# Fitting a minibinder to a ribbon-helix-helix protein

The target, a bacterial ribbon-helix-helix domain-containing protein: MPYEQRSLRLDGQRRCLRLEPEFWSMLERIARQEQQALPWLIDRIDRHRQTGQGTGSALRCFVIRYFADRATGQQANRHHKDIV

The starting binder, 94 residues long: MKLEDLIERLKYIAEILNEFAKRLGEEKIIKKAKKFSEEIVEKIAETKDKEEIIKYLKEAYEIAKEILKEIPESQEELRYALTGEIKRLESILN

Folding the sequences together gives this model.
């Protein structure tokens, strides 16, 4: 299976999300590094997504941005709550 | 795979490639990925042709390989994720 499906409670609603295993693993790593529960991290990313953007798309783009920004040192200017 | 599944896959891969290129690519690949992403949005609204969608998936595959060459080896997570997408495209295209 190229996708892994998980059921999460987001904004008071149960959501089923399908992402590649690599993106799930990277999201979990981000959650640990930012000291946030994974569902709450996903909920925050979802709440800040662009109009018309799907939740899966928002999560994938966030993961790419997060790890790319670590390499450039841009994370040095971030606080715990500012990663979105 | 059904046409709808291929279209959905093409949408996601085009967006992911644009994000990878924008963050990690040189100017030439950034422009290529952006142009590809914009073209995909326009074309999927117009076409019902499975073979045309497969042609775009082949183009996405080539762009993905070009982007992978530009991602530093120290970016292990991003290389891992993009390699996974490349393998999934290979599975579709074979």
């Amino acid at each position: 299976m190229p996708y892994e499906q998980r059921s999460l409670r987001l904004d008071g609603q149960r959501r089923c999300l399908r992402l590649e295993p690599e993106f799930w693993s990277m999201l979990e790593r981000i959650a640990r590094q930012e000291q946030q529960a994974l569902p709450w991290l996903i909920d925050r990313i979802d709440r800040h997504r662009q109009t018309g953007q799907g939740t899966g798309s928002a999560l994938r783009c966030f993961v790419i941005r997060y790890f790319a920004d670590r390499a450039t040192g841009q994370q040095a200017n971030r606080h715990h709550k500012d990663i979105v | 795979m059904k046409l709808e599944d291929l279209i959905e896959r093409l949408k996601y891969i085009a967006e992911i490639l644009n994000e990878f290129a924008k963050r990690l690519g040189e100017e030439k690949i950034i422009k290529k990925a952006k142009k590809f992403s914009e073209e995909i949005v326009e074309k999927i609204a117009e076409t019902k042709d499975k073979e045309e969608i497969i042609k775009y998936l082949k183009e996405a595959y080539e762009i993905a390989k070009e982007i992978l060459k530009e991602i530093p080896e120290s970016q292990e997570e991003l290389r891992y994720a993009l390699t996974g997408e490349i393998k999934r495209l290979e599975s579709i295209l074979n």

The site centers on the target's helices, where hydrophobic F23, M26, I64, F67 and A68 lie among acidic E20 and E22 and basic R29, R60 and R65. The binder meets it with helices 1 and 4.

All structures and outcomes here are computed predictions, plausible but untested by experiment. Each trial alters the template, meaning the best design so far, and is judged against it.

## The contact faces of helices 1 and 4

Trial 1. Do I16V, E19A and R23K cost us any predicted binding?

Prediction: Yes, a great deal. In the template, binder I16 rests on target R60, binder E19 on target C61 and I64, and binder R23 on target R65 and A68. Shorter side chains may cover this surface poorly, but the variant cannot be placed reliably.

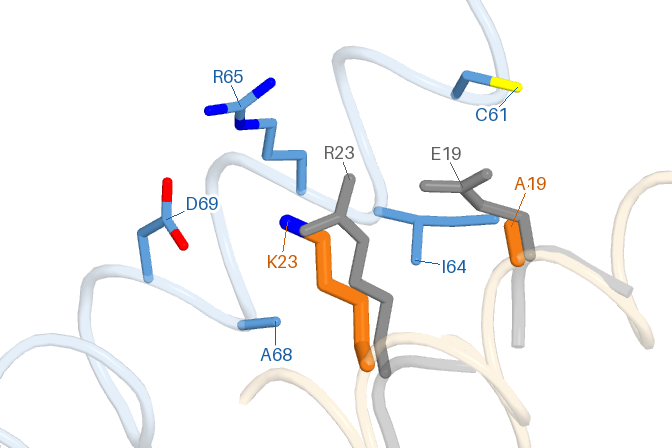
R23K and E19A near target C61, I64 and R65, with old side chains gray, new ones orange and target residues blue. Dashes in these pictures mark polar contacts in a single prediction; the text follows the consensus of the predictions, so the two can differ.

Trial 2. Would one anticipate weaker binding with Y80F?

Prediction: Yes, weaker binding is anticipated. Binder Y80 lies against target E22. Phenylalanine removes only the hydroxyl, yet the binder's placement becomes uncertain, and the contacts do not explain why.

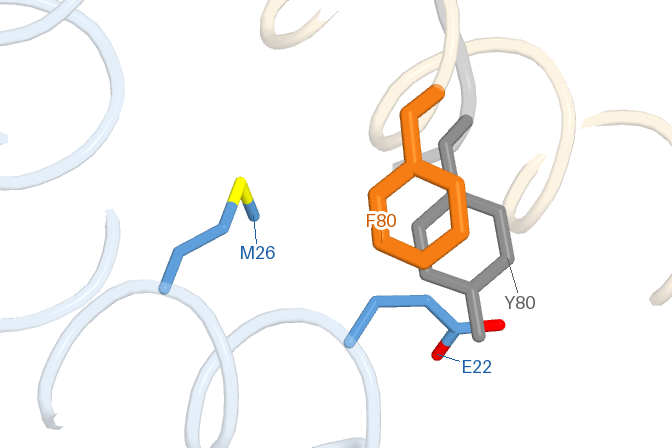
Y80F beside target E22 and M26.

Trial 3. If we make E19I, do we lose modelled affinity?

Prediction: Yes, it falls. Binder E19 touches target C61 and I64, while the variant finds no clear position. Isoleucine's branched shape may fit poorly, or the lost charge may matter near the target's arginines.

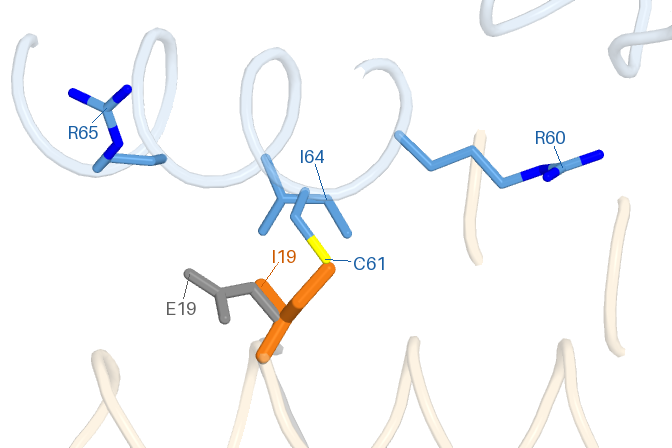
E19I, overlaid on the template's pose, near target C61, I64 and R65.

Trial 4. How would Y80R change engagement with the target?

Prediction: It weakens modelled engagement greatly. A flexible cation replaces the ring against target E22, and no dependable complex emerges. Opposite charge apparently cannot stand in for aromatic packing here.

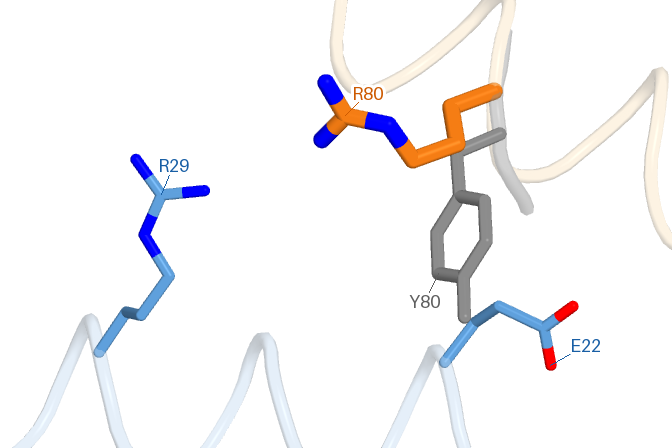
Y80R with target E22 and R29.

Trial 5. What would you expect from R9Q, R23F and L78A together?

Prediction: Expect much weaker binding. Binder R9 normally hydrogen-bonds to target Y3 and pairs with target E20, binder R23 adjoins target R65, and binder L78 covers target I64, F67 and A68. The variant has no settled placement. Losing a salt bridge or hydrophobic bulk could each hurt.

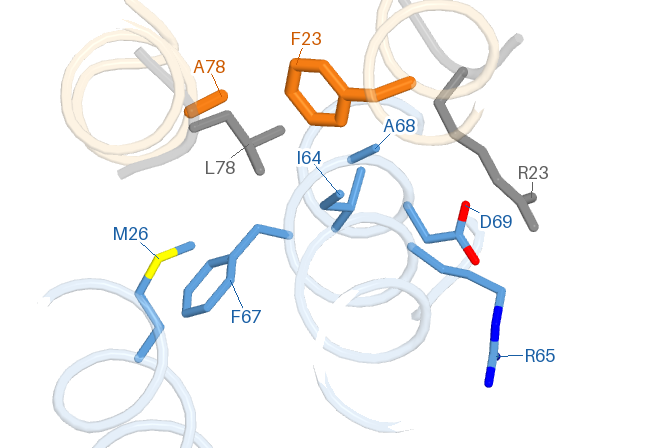
R23F and L78A, overlaid on the template's pose, near target I64, R65, F67 and A68.

Trial 6. Does R23E cost us any predicted binding?

Prediction: No, it gains binding in the model. Binder R23 holds a positive charge close to target R65, whereas glutamate forms a salt bridge with that arginine and touches target I64. Relieving repulsion probably outweighs losses elsewhere, including binder E15's hydrogen bond to target S57. Binder Y12 also gains contact with target Y3 and E20. R23E enters the template.

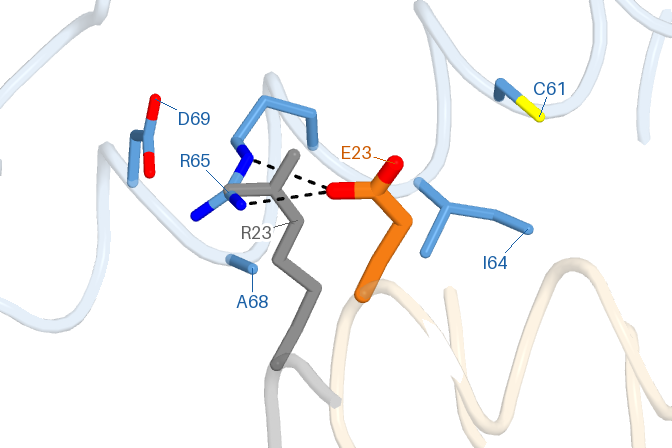
R23E among target I64, R65 and A68.

## Around the target's F23 and I64

Trial 7. Would one anticipate weaker binding with A14S and F20L?

Prediction: Yes, far weaker binding is anticipated. Binder A14 has no lasting target contact, while binder F20 sits against target F23 and I64. The variant docks unconvincingly. Leucine may fill less space, or serine may destabilize the helix.

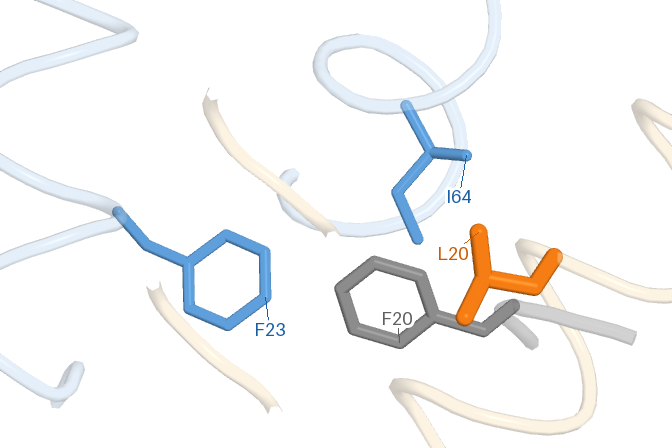
F20L, overlaid on the template's pose, beside target F23 and I64.

Trial 8. If we make F20Y, E77D and E85W, do we lose modelled affinity?

Prediction: Yes, it falls steeply. No reliable complex forms, so explanations are guesses. Tyrosine brings a hydroxyl toward hydrophobic target F23 and I64, and shortening binder E77 may break its salt bridge with target R29. Tryptophan removes binder E85's like charge near target E20 but adds considerable bulk.

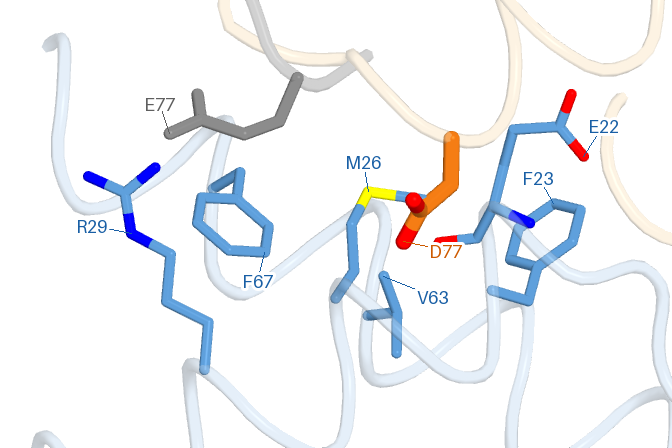
E77D, overlaid on the template's pose, near target M26, R29 and F67.

Trial 9. How would F20M change engagement with the target?

Prediction: It sharply weakens computed engagement. Without the ring against target F23 and I64, this variant's position is unresolved. Methionine is also hydrophobic, which suggests that shape matters as well as oiliness.

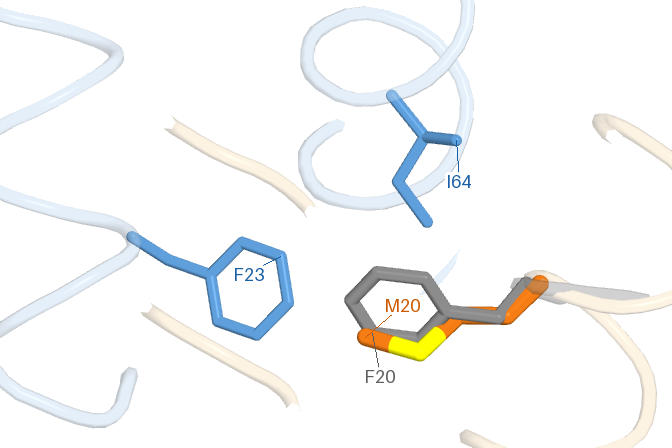
F20M, overlaid on the template's pose, beside target F23 and I64.

Trial 10. What would you expect from I16E with Q75L?

Prediction: Expect much weaker binding. Binder I16 leans on target F23 and R60, and Q75, in a binder loop, hydrogen-bonds to target F67's backbone. The variant lacks a clear fit, perhaps because glutamate puts charge beside a hydrophobic ring and leucine's side chain cannot hydrogen-bond.

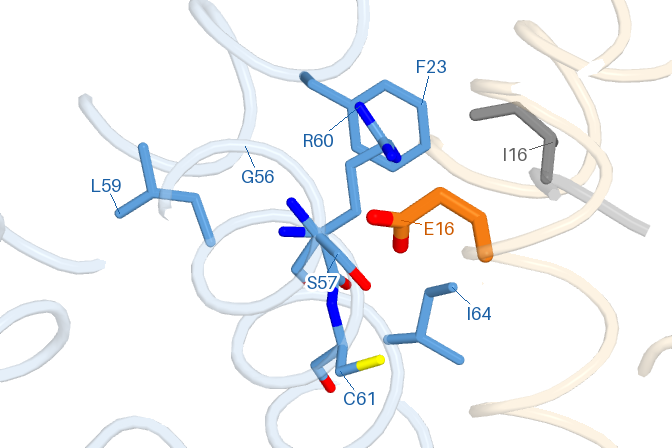
I16E, overlaid on the template's pose, near target F23 and R60.

Trial 11. Do A81L and K87R cost us any predicted binding?

Prediction: No, predicted binding improves. On helix 4, binder A81 touches only target E22, while leucine also reaches target F23, M26 and V63. Binder position 87 makes no steady contact either way. The added hydrophobic packing is the likelier cause, though it is not tested alone. Both substitutions join the template.

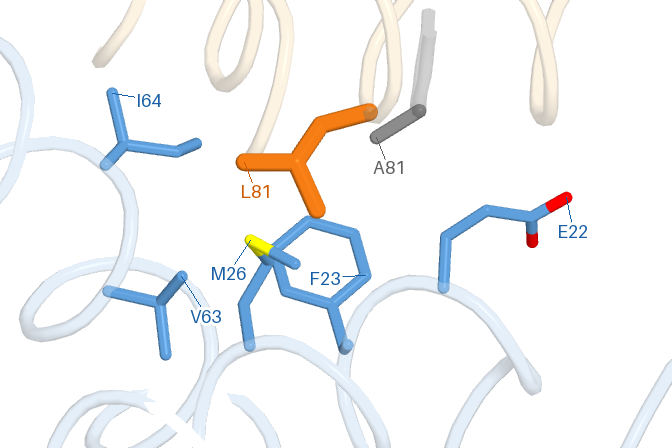
A81L among target E22, F23, M26 and V63.

## The hydrophobic patch and its charged borders

Trial 12. Would one anticipate weaker binding with Y12Q, E77I and L78K?

Prediction: Yes, a large loss is anticipated. The substitutions remove binder Y12's ring from target Y3 and R60, take away target R29's salt-bridge partner, and put charge where binder L78 meets target I64, F67 and A68. Any of these might explain the variant's uncertain placement.

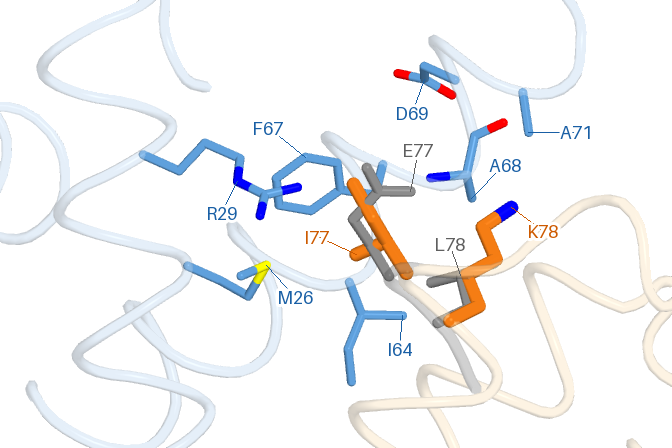
E77I and L78K, overlaid on the template's pose, near target R29, I64 and F67.

Trial 13. If we make E8D, E19K and L81I, do we lose modelled affinity?

Prediction: Yes, it drops heavily. The shorter binder D8 loses the salt bridge to target R18. Binder K19 keeps its packing but loses the bridge to target R65. Binder I81 retains target F23 and M26 while releasing target E22 and V63. All three may contribute.

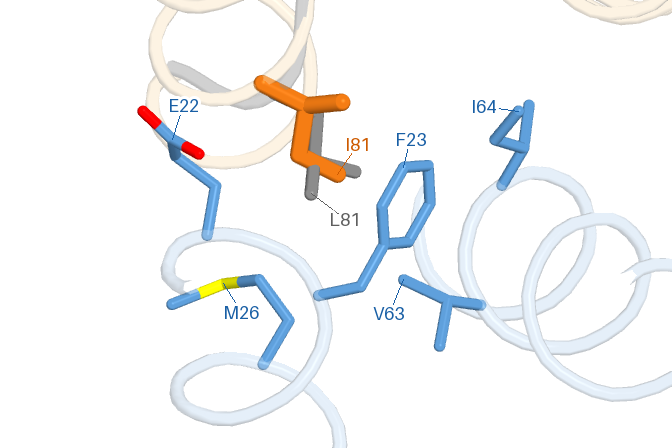
L81I with target E22, F23, M26 and V63.

Trial 14. How would G84E and E85A change engagement with the target?

Prediction: They weaken modelled engagement severely. Binder G84 only grazes target E22, and binder E85 sits near like-charged target E20. The variant has no trustworthy pose. Alanine removes one repulsion, but the new glutamate may crowd and repel target E22.

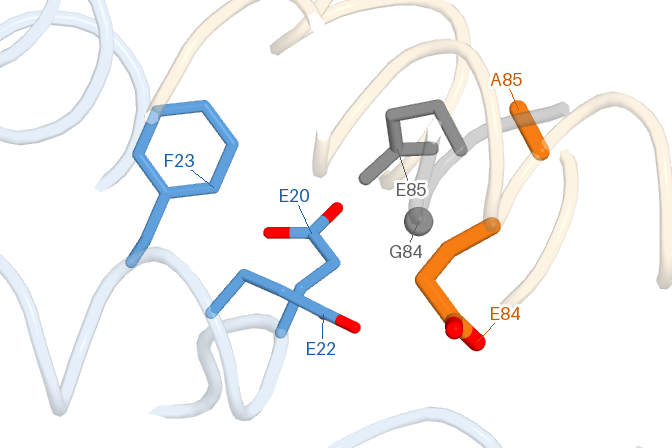
G84E and E85A, overlaid on the template's pose, near target E20 and E22.

Trial 15. What would you expect from F20L, E23V and Y80F together?

Prediction: Expect stronger binding, probably. In this template, binder E23 no longer bridges to target R65 and lies near acidic target D69. Valine removes that like charge and fits against target I64, R65 and A68. Binder L20 keeps contact with target I64, and binder F80 with target E22 and M26.

F20L and Y80F both appear in earlier losses, so either context changes their effect or valine compensates for them. All three substitutions are carried forward.

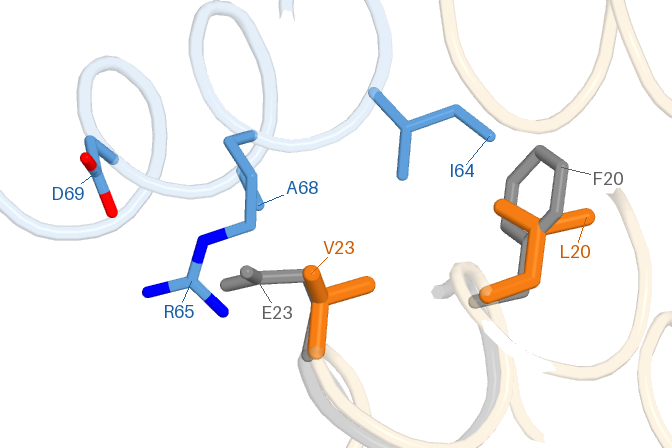
E23V and F20L near target I64, R65, A68 and D69.

Trial 16. Does E15D cost us any predicted binding?

Prediction: No, predicted binding roughly holds. Binder D15 keeps the hydrogen bond to target S57 but loses packing there and the salt bridge to target R60. A bridge gained between binder R9 and target E20 may compensate. The template keeps E15.

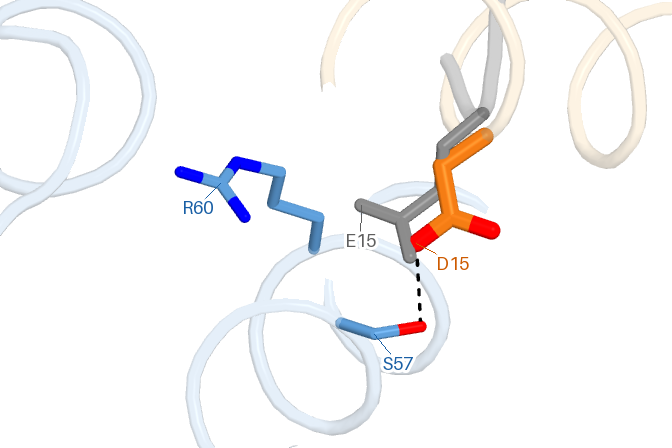
E15D beside target S57 and R60.

Trial 17. Would one anticipate weaker binding with E15R, E19H and L81I?

Prediction: Yes, much weaker binding is anticipated. The binder shifts, and its R15 trades target S57 and R60 for C61. Binder H19 retains only target R65, and binder I81 exchanges target E22 for I64. Charge reversal beside target R60 is a plausible contributor.

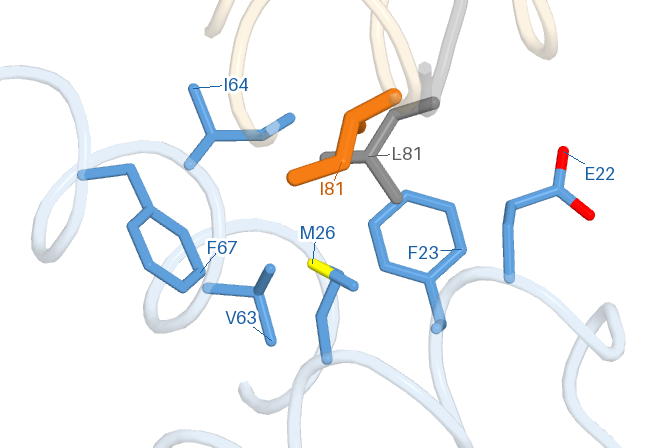
L81I among target E22, F23, M26 and I64.

## The whole interface

The best design comes from trial 15. It carries F20L, R23V, Y80F, A81L and K87R relative to the start, and is predicted to bind far better.

Its sequence: MKLEDLIERLKYIAEILNELAKVLGEEKIIKKAKKFSEEIVEKIAETKDKEEIIKYLKEAYEIAKEILKEIPESQEELRFLLTGEIRRLESILN

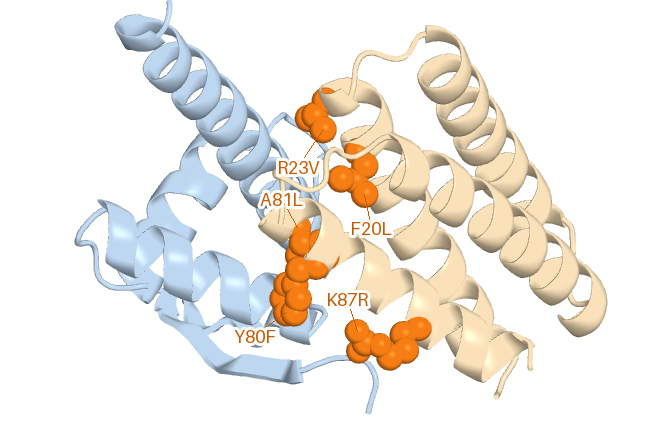
The final complex, with the target pale blue, the binder pale orange and side chains that differ from the start as orange spheres.

The predictions favor a hydrophobic center: binder I16 on target F23, binder L20 and V23 on target I64, binder L78 on target I64, F67 and A68, and binder L81 on target F23 and M26. They also favor a ring at binder position 80, against target E22.

Around that center, the favored design pairs binder E8, E15 and E77 with target R18, R60 and R29 respectively, and binder R88 with target E22. Aspartate serves about as well at binder position 15.

On the binder, single substitutions argue against arginine at 23 or 80, isoleucine at 19 and methionine at 20. Combined trials caution, less directly, against charge at 16 or 78, isoleucine at 81 and glutamate at 84.